Researcher: The target is a PqqD family protein from an unclassified Sphingomonas, possibly just one domain of it. Our binder is a nanobody, with both chains numbered sequentially.

Target sequence: METRQVIFRKNIGQFLETEIDGEAVLMKVETGRFNALKETGMAIWQAIDGHRDPAAIAASLAERYDIAPDICAADIDAFLRELEQAGFVVAA

Starting nanobody: QVQLQESGGGLVQAGGSLRLSCAASGTISSLDTMGWYRQAPGKEREFVATISGFGKPKYADSVKGRFTISRDNAKNTVYLQMNSLKPEDTAVYYCAVGYQLSVEDPDEYTYWGQGTQVTVSS

Where does it sit?

Modeller: Along the target's strand around Phe34 to Leu37, over Lys38 and Glu39, and against helices bearing Thr40, Ile44, Asp75 and Phe79. CDR3 follows the strand, CDR1 reaches Asp75, and CDR2 lies near Tyr65. Every structure and binding outcome here is computed, not measured.

Researcher: What does S52N do in CDR2?

Modeller: It is predicted to improve binding. Binder Ser52 only grazes target Glu39 and Thr40, whereas asparagine rests against both, so its extra reach probably fills a small gap. This becomes the parent sequence.

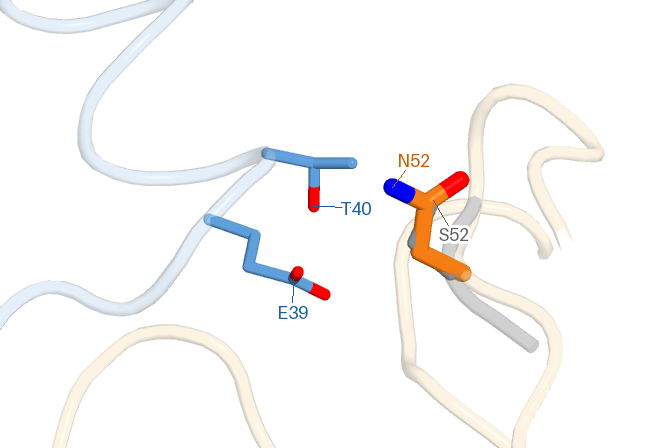
S52N beside target Glu39 and Thr40, with the old side chain gray, the new one orange and target residues blue. Each close-up shows one of several predicted models, with close polar atoms joined by dashes; the description keeps to bonds found in a majority of the models.

Researcher: And T33D/F54L/V103F, across all three CDRs?

Modeller: The combination is predicted to be beneficial and is carried forward. Binder Leu54 keeps phenylalanine's contacts with target Thr40, Tyr65 and Ile67 but leaves Ala43, Leu61 and Ile71. Beside it, binder Gly53 gains a backbone hydrogen bond to target Thr40. The new Asp33 and Phe103 hardly engage the target, and no single substitution can take the credit.

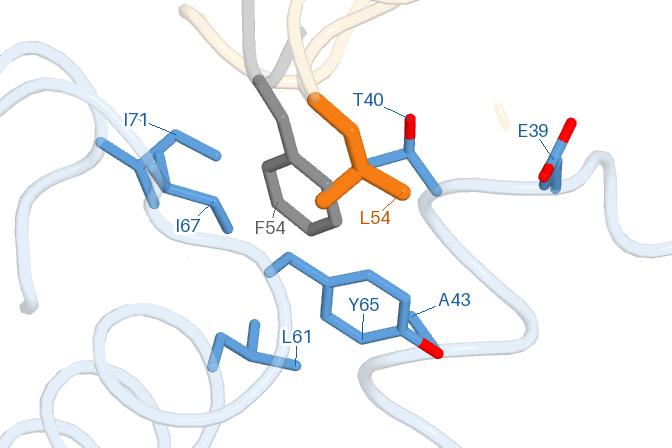
F54L among target Thr40, Ala43, Leu61, Tyr65, Ile67 and Ile71.

Researcher: What about L54F/Q100R, in CDR2 and CDR3?

Modeller: That is predicted to bind far worse. Binder Phe54 regains its wider contacts, and Arg100 forms a salt bridge with target Glu82. But arginine lacks glutamine's hydrogen bonds to the backbone of target Thr40 and Gly41, which may matter more than an exposed charge pair.

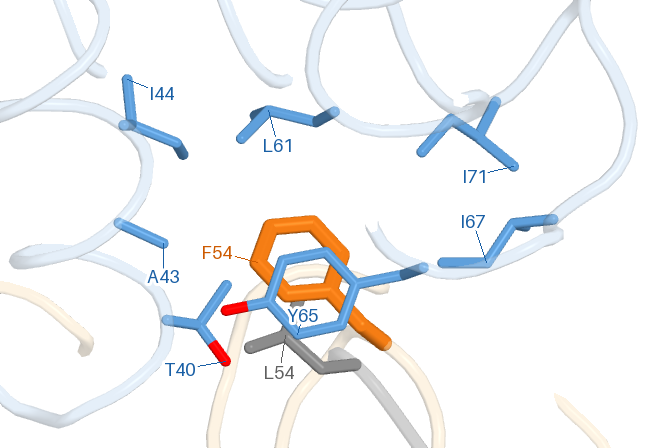
L54F with target Thr40, Ala43, Leu61, Tyr65 and Ile71.

Researcher: How does S29Q/L54R fare?

Modeller: It is predicted to impair binding severely, with no reliable pose. Binder Ser29 only brushes target Asp75 in the parent sequence, while Leu54 lies on a largely nonpolar patch. Putting arginine's charge there is the likelier problem.

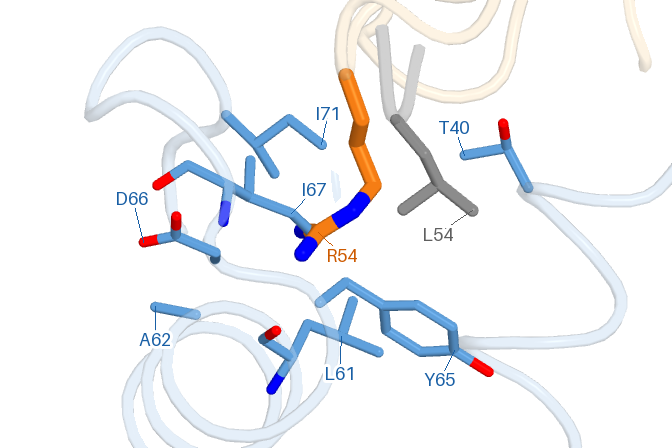
L54R laid onto the earlier pose, near target Thr40, Tyr65, Asp66 and Ile67.

Researcher: And L54Y/Y99I/F103Y?

Modeller: These are predicted to be strongly deleterious, and the binder cannot be placed confidently. Its original Tyr99 and Phe103 make only glancing contacts. Tyrosine at 54 may crowd the patch around target Ile67 or bury a hydroxyl, but the cause is uncertain.

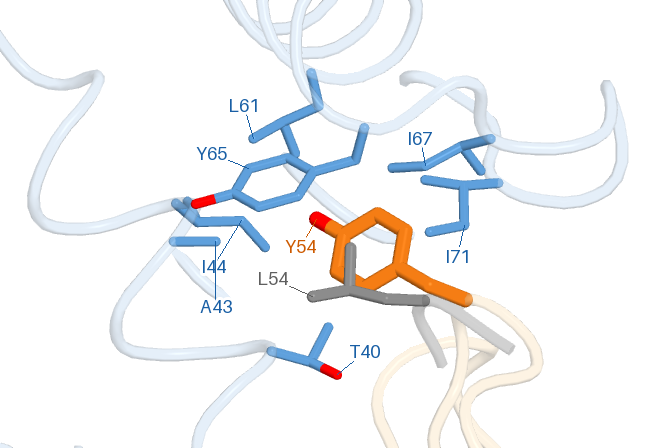
L54Y laid onto the earlier pose, with target Thr40, Leu61, Tyr65 and Ile67.

Researcher: What happens with D33P/P106T, in CDR1 and CDR3?

Modeller: The variant is predicted to bind worse. Binder Asp33 lies near target Lys38 and binder Pro106 rests on target Ala36, yet neither replacement makes steady contact. Salt bridges from binder Lys56 and Glu104 to target Glu39 and Arg33 also vanish, suggesting that the loops rearrange.

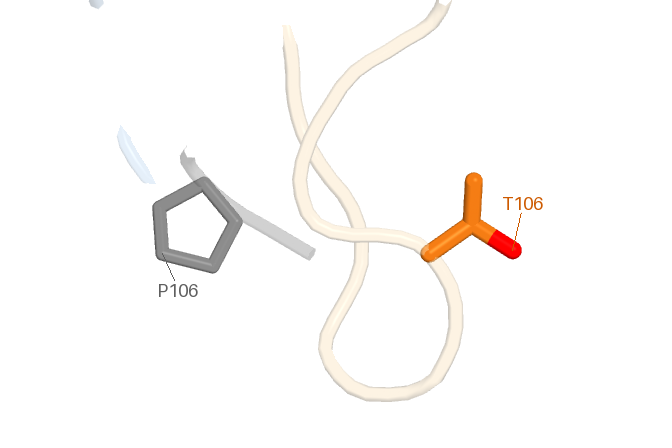
P106T with the old binder laid onto the new pose and no target residue close enough to draw.

Researcher: And D33Y/P106L at the same positions?

Modeller: Binding is predicted to be much worse. Binder Tyr33 leans on target Lys38 but cannot complement its charge, and Leu106 loses target Ala36. The binder's Lys56 salt bridge goes again. These contacts do not fully explain so large a drop.

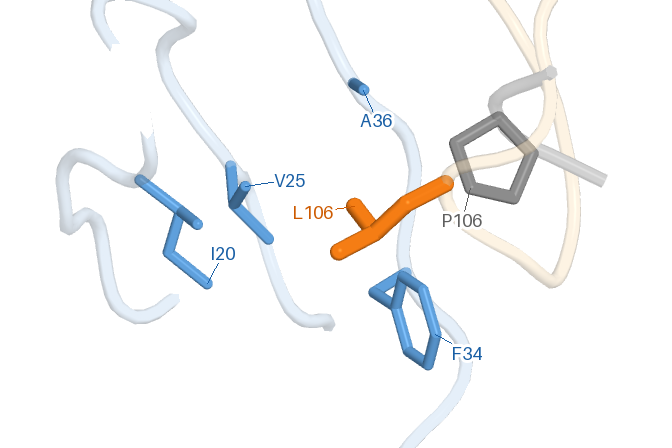
P106L with target Ile20, Val25, Phe34 and Ala36.

Researcher: What does the next round, L54K/P106S, give?

Modeller: It is predicted to impair binding greatly. The pose shifts, and binder Lys54 leaves its nonpolar patch to skim target Cys72 and Asp75. Binder Gly53 loses its hydrogen bond, while Ser106 only grazes the target strand. As with arginine, charge at 54 looks poorly tolerated.

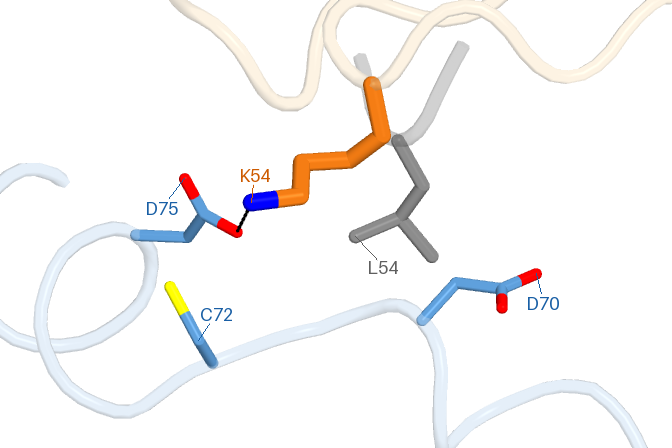
L54K with the old binder laid onto the new pose, near target Asp70, Cys72 and Asp75.

Researcher: How about S30G/L31F/E104V?

Modeller: The set is predicted to be highly deleterious, leaving no dependable pose. Glycine removes binder Ser30's hydroxyl, a hydrogen-bond partner for target Asp75, and valine removes the charge that pairs with target Arg33. Phenylalanine may also overfill binder Leu31's niche between target Ile44 and Phe79.

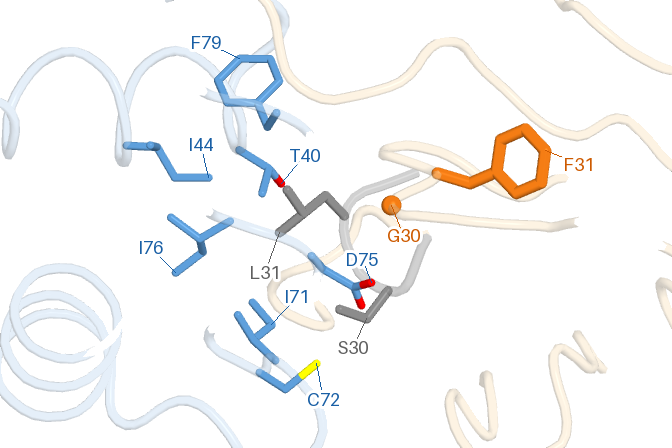
S30G and L31F laid onto the earlier pose, with target Ile44, Ile71, Asp75 and Phe79.

Researcher: And L31I/Q100R?

Modeller: This pair is predicted to bind far worse, again without a confident placement. In the parent sequence, binder Leu31 and Gln100 both touch target Thr40 and Phe79, so the substitutions may disturb one shared region. Arg100 has now accompanied a large loss twice, so isoleucine need not be responsible.

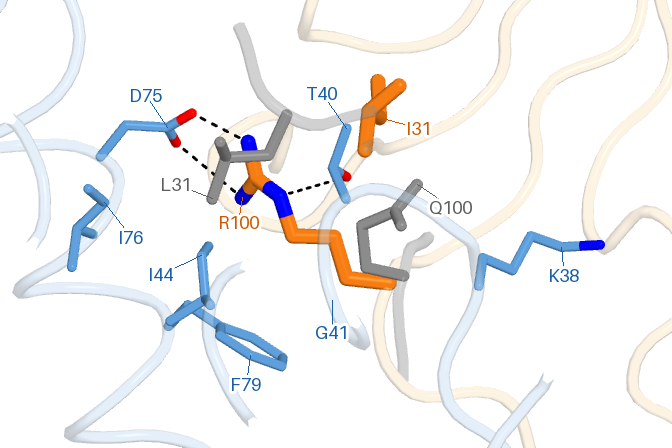
L31I and Q100R around target Thr40, Gly41, Ile44 and Phe79.

Researcher: What is the effect of S30H/E104W?

Modeller: It is predicted to impair binding. Binder His30 keeps serine's hydrogen bond to the backbone of target Asp70 but loses those to Asp75. Binder Trp104 trades the salt bridge with target Arg33 for a light touch on Phe34. Either polar loss could contribute.

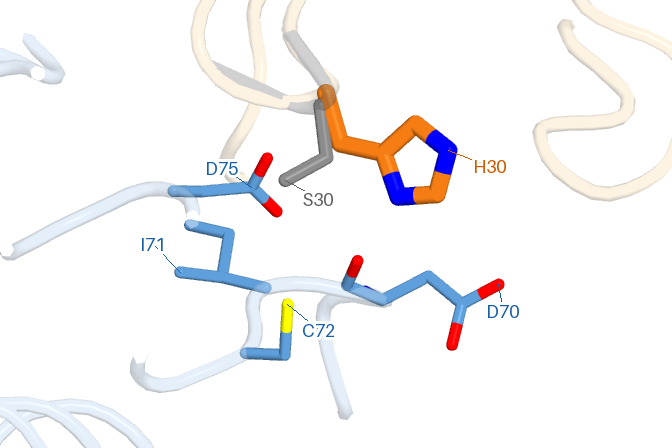
S30H beside target Asp70, Ile71, Cys72 and Asp75.

Researcher: And L101F alone, in CDR3?

Modeller: That substitution is predicted to be deleterious. The binder's new ring keeps leucine's contacts with target Asn35, Leu37, Glu82 and Leu83 and adds Phe79, Ala86 and Phe88. However, binder Glu104 loses its salt bridge. The extra bulk may displace CDR3, so touching more residues need not mean fitting better.

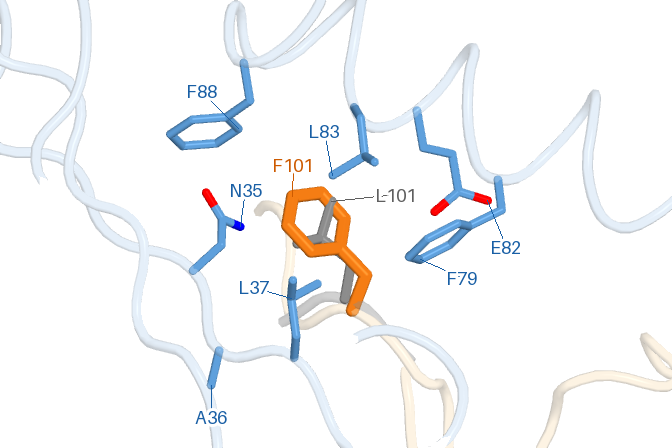
L101F among target Asn35, Leu37, Phe79, Glu82, Leu83 and Phe88.

Researcher: What about Q100T/P106S, also in CDR3?

Modeller: Together they are predicted to improve binding, giving a new parent sequence. Binder Thr100 gives up target Thr40 but keeps glutamine's hydrogen bonds to the Lys38 and Gly41 backbone and its contact with Phe79. Binder Ser106 has no steady contact, while Asn52 gains a hydrogen bond to target Glu39. Compact threonine may suit this spot, though the contacts do not clearly explain the gain.

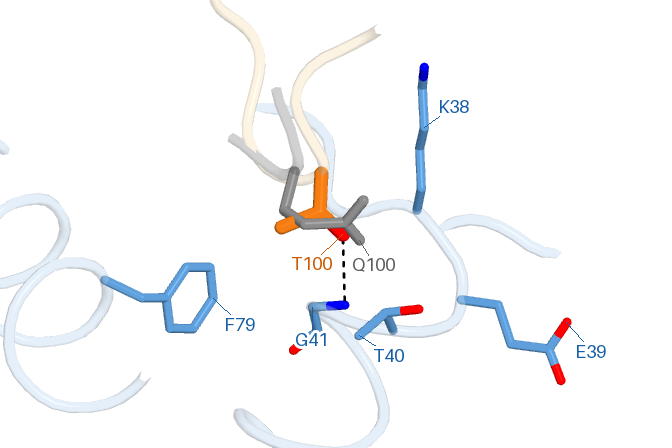
Q100T with target Lys38, Glu39, Thr40, Gly41 and Phe79.

Researcher: How does L31T/G53D compare?

Modeller: It is predicted to bind much worse, and no convincing pose emerges. Threonine brings a hydroxyl into binder Leu31's hydrophobic niche. Aspartate adds bulk and charge where binder Gly53's backbone bonds to target Thr40, close to acidic Glu39. Either could be costly.

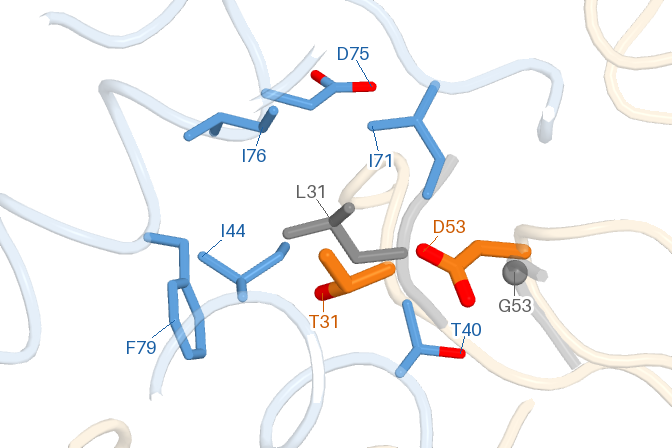
L31T and G53D laid onto the earlier pose, with target Thr40, Ile44, Asp75 and Phe79.

Researcher: And L31V/K56Q, in CDR1 and CDR2?

Modeller: This pair is predicted to be beneficial and is kept. Binder Val31 touches only target Ile44 and Asp75, a smaller footprint than leucine's, and Gln56 gives up lysine's salt bridge to target Glu39. Binder Lys58 takes over that bridge, and Asp33 forms another with target Lys38. The gain may come from this new charge pairing.

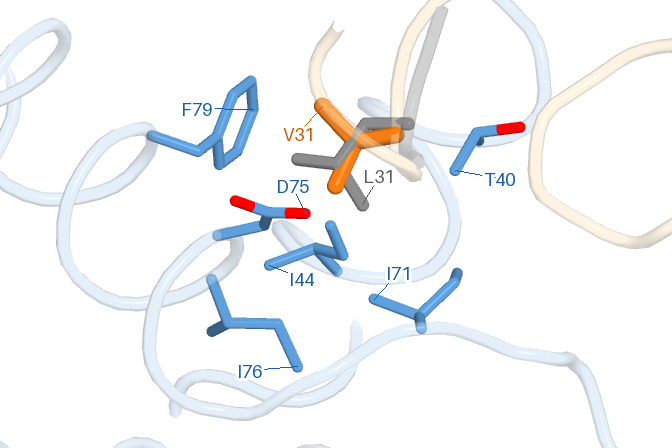
L31V with target Thr40, Ile44, Ile71, Asp75 and Phe79.

Researcher: What does S30P/L54F do?

Modeller: The result is predicted to bind worse. Binder Pro30 touches target Asp75 but has neither serine's hydroxyl nor its backbone NH to donate hydrogen bonds. Binder Phe54 adds target Leu61 and Ile71 but loses leucine's backbone bond to Thr40. Further off, binder Glu104 releases target Phe34.

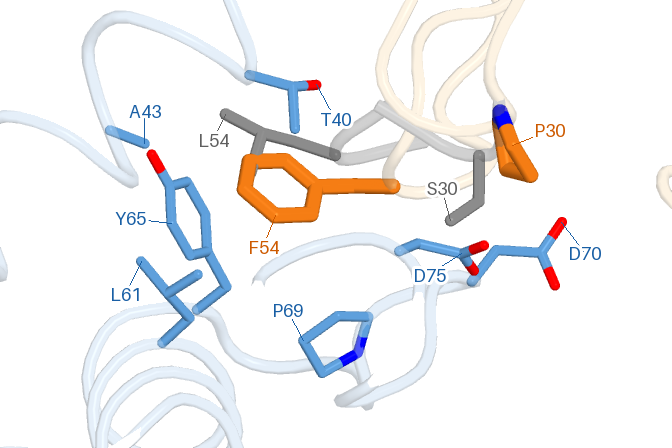
S30P and L54F with target Thr40, Leu61, Tyr65, Pro69 and Asp75.

Researcher: Which design comes out best overall?

Modeller: The one carrying L31V/T33D/S52N/F54L/K56Q/Q100T/V103F/P106S. It is predicted to bind far better than the start, with a confidently modelled interface.

Final nanobody: QVQLQESGGGLVQAGGSLRLSCAASGTISSVDDMGWYRQAPGKEREFVATINGLGQPKYADSVKGRFTISRDNAKNTVYLQMNSLKPEDTAVYYCAVGYTLSFEDSDEYTYWGQGTQVTVSS

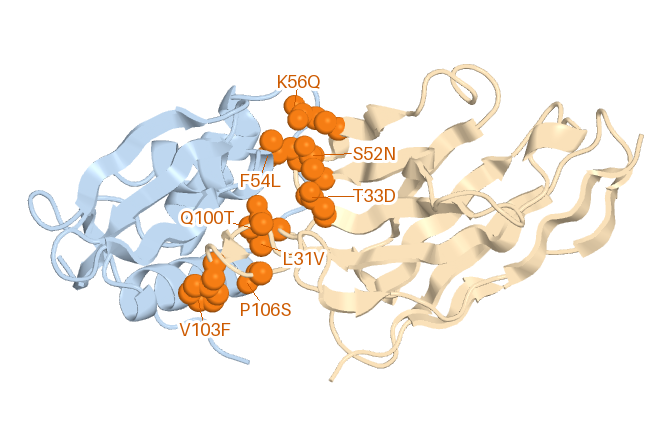
The final complex, with the target pale blue, the binder pale orange and side chains that differ from the start as orange spheres.

Researcher: So what does this target want from a binder?

Modeller: The predictions favor modest side chains that leave room for backbone hydrogen bonds. In CDR3, binder Thr100, Ser102 and Glu104 pair with the backbone of target Lys38, Ala36 and Phe34, while Leu101 fills the hydrophobic surface around target Leu37, Phe79 and Leu83.

In CDR1, they favor a small hydrogen-bond donor, Ser30, facing target Asp75, and a small nonpolar residue, Val31, against target Ile44. In CDR2, binder Gly53 and Leu54 bond to target Thr40, with the leucine covering the patch by Tyr65. Complementary polar groups complete the site: binder Asp33 for target Lys38, and binder Asn52 and Lys58 for target Glu39.

They disfavor phenylalanine at binder position 101, charged or aromatic residues at 54, arginine at 100, and replacing Ser30. Only S52N and L101F appear in isolation, so the other preferences are inferences from combined substitutions.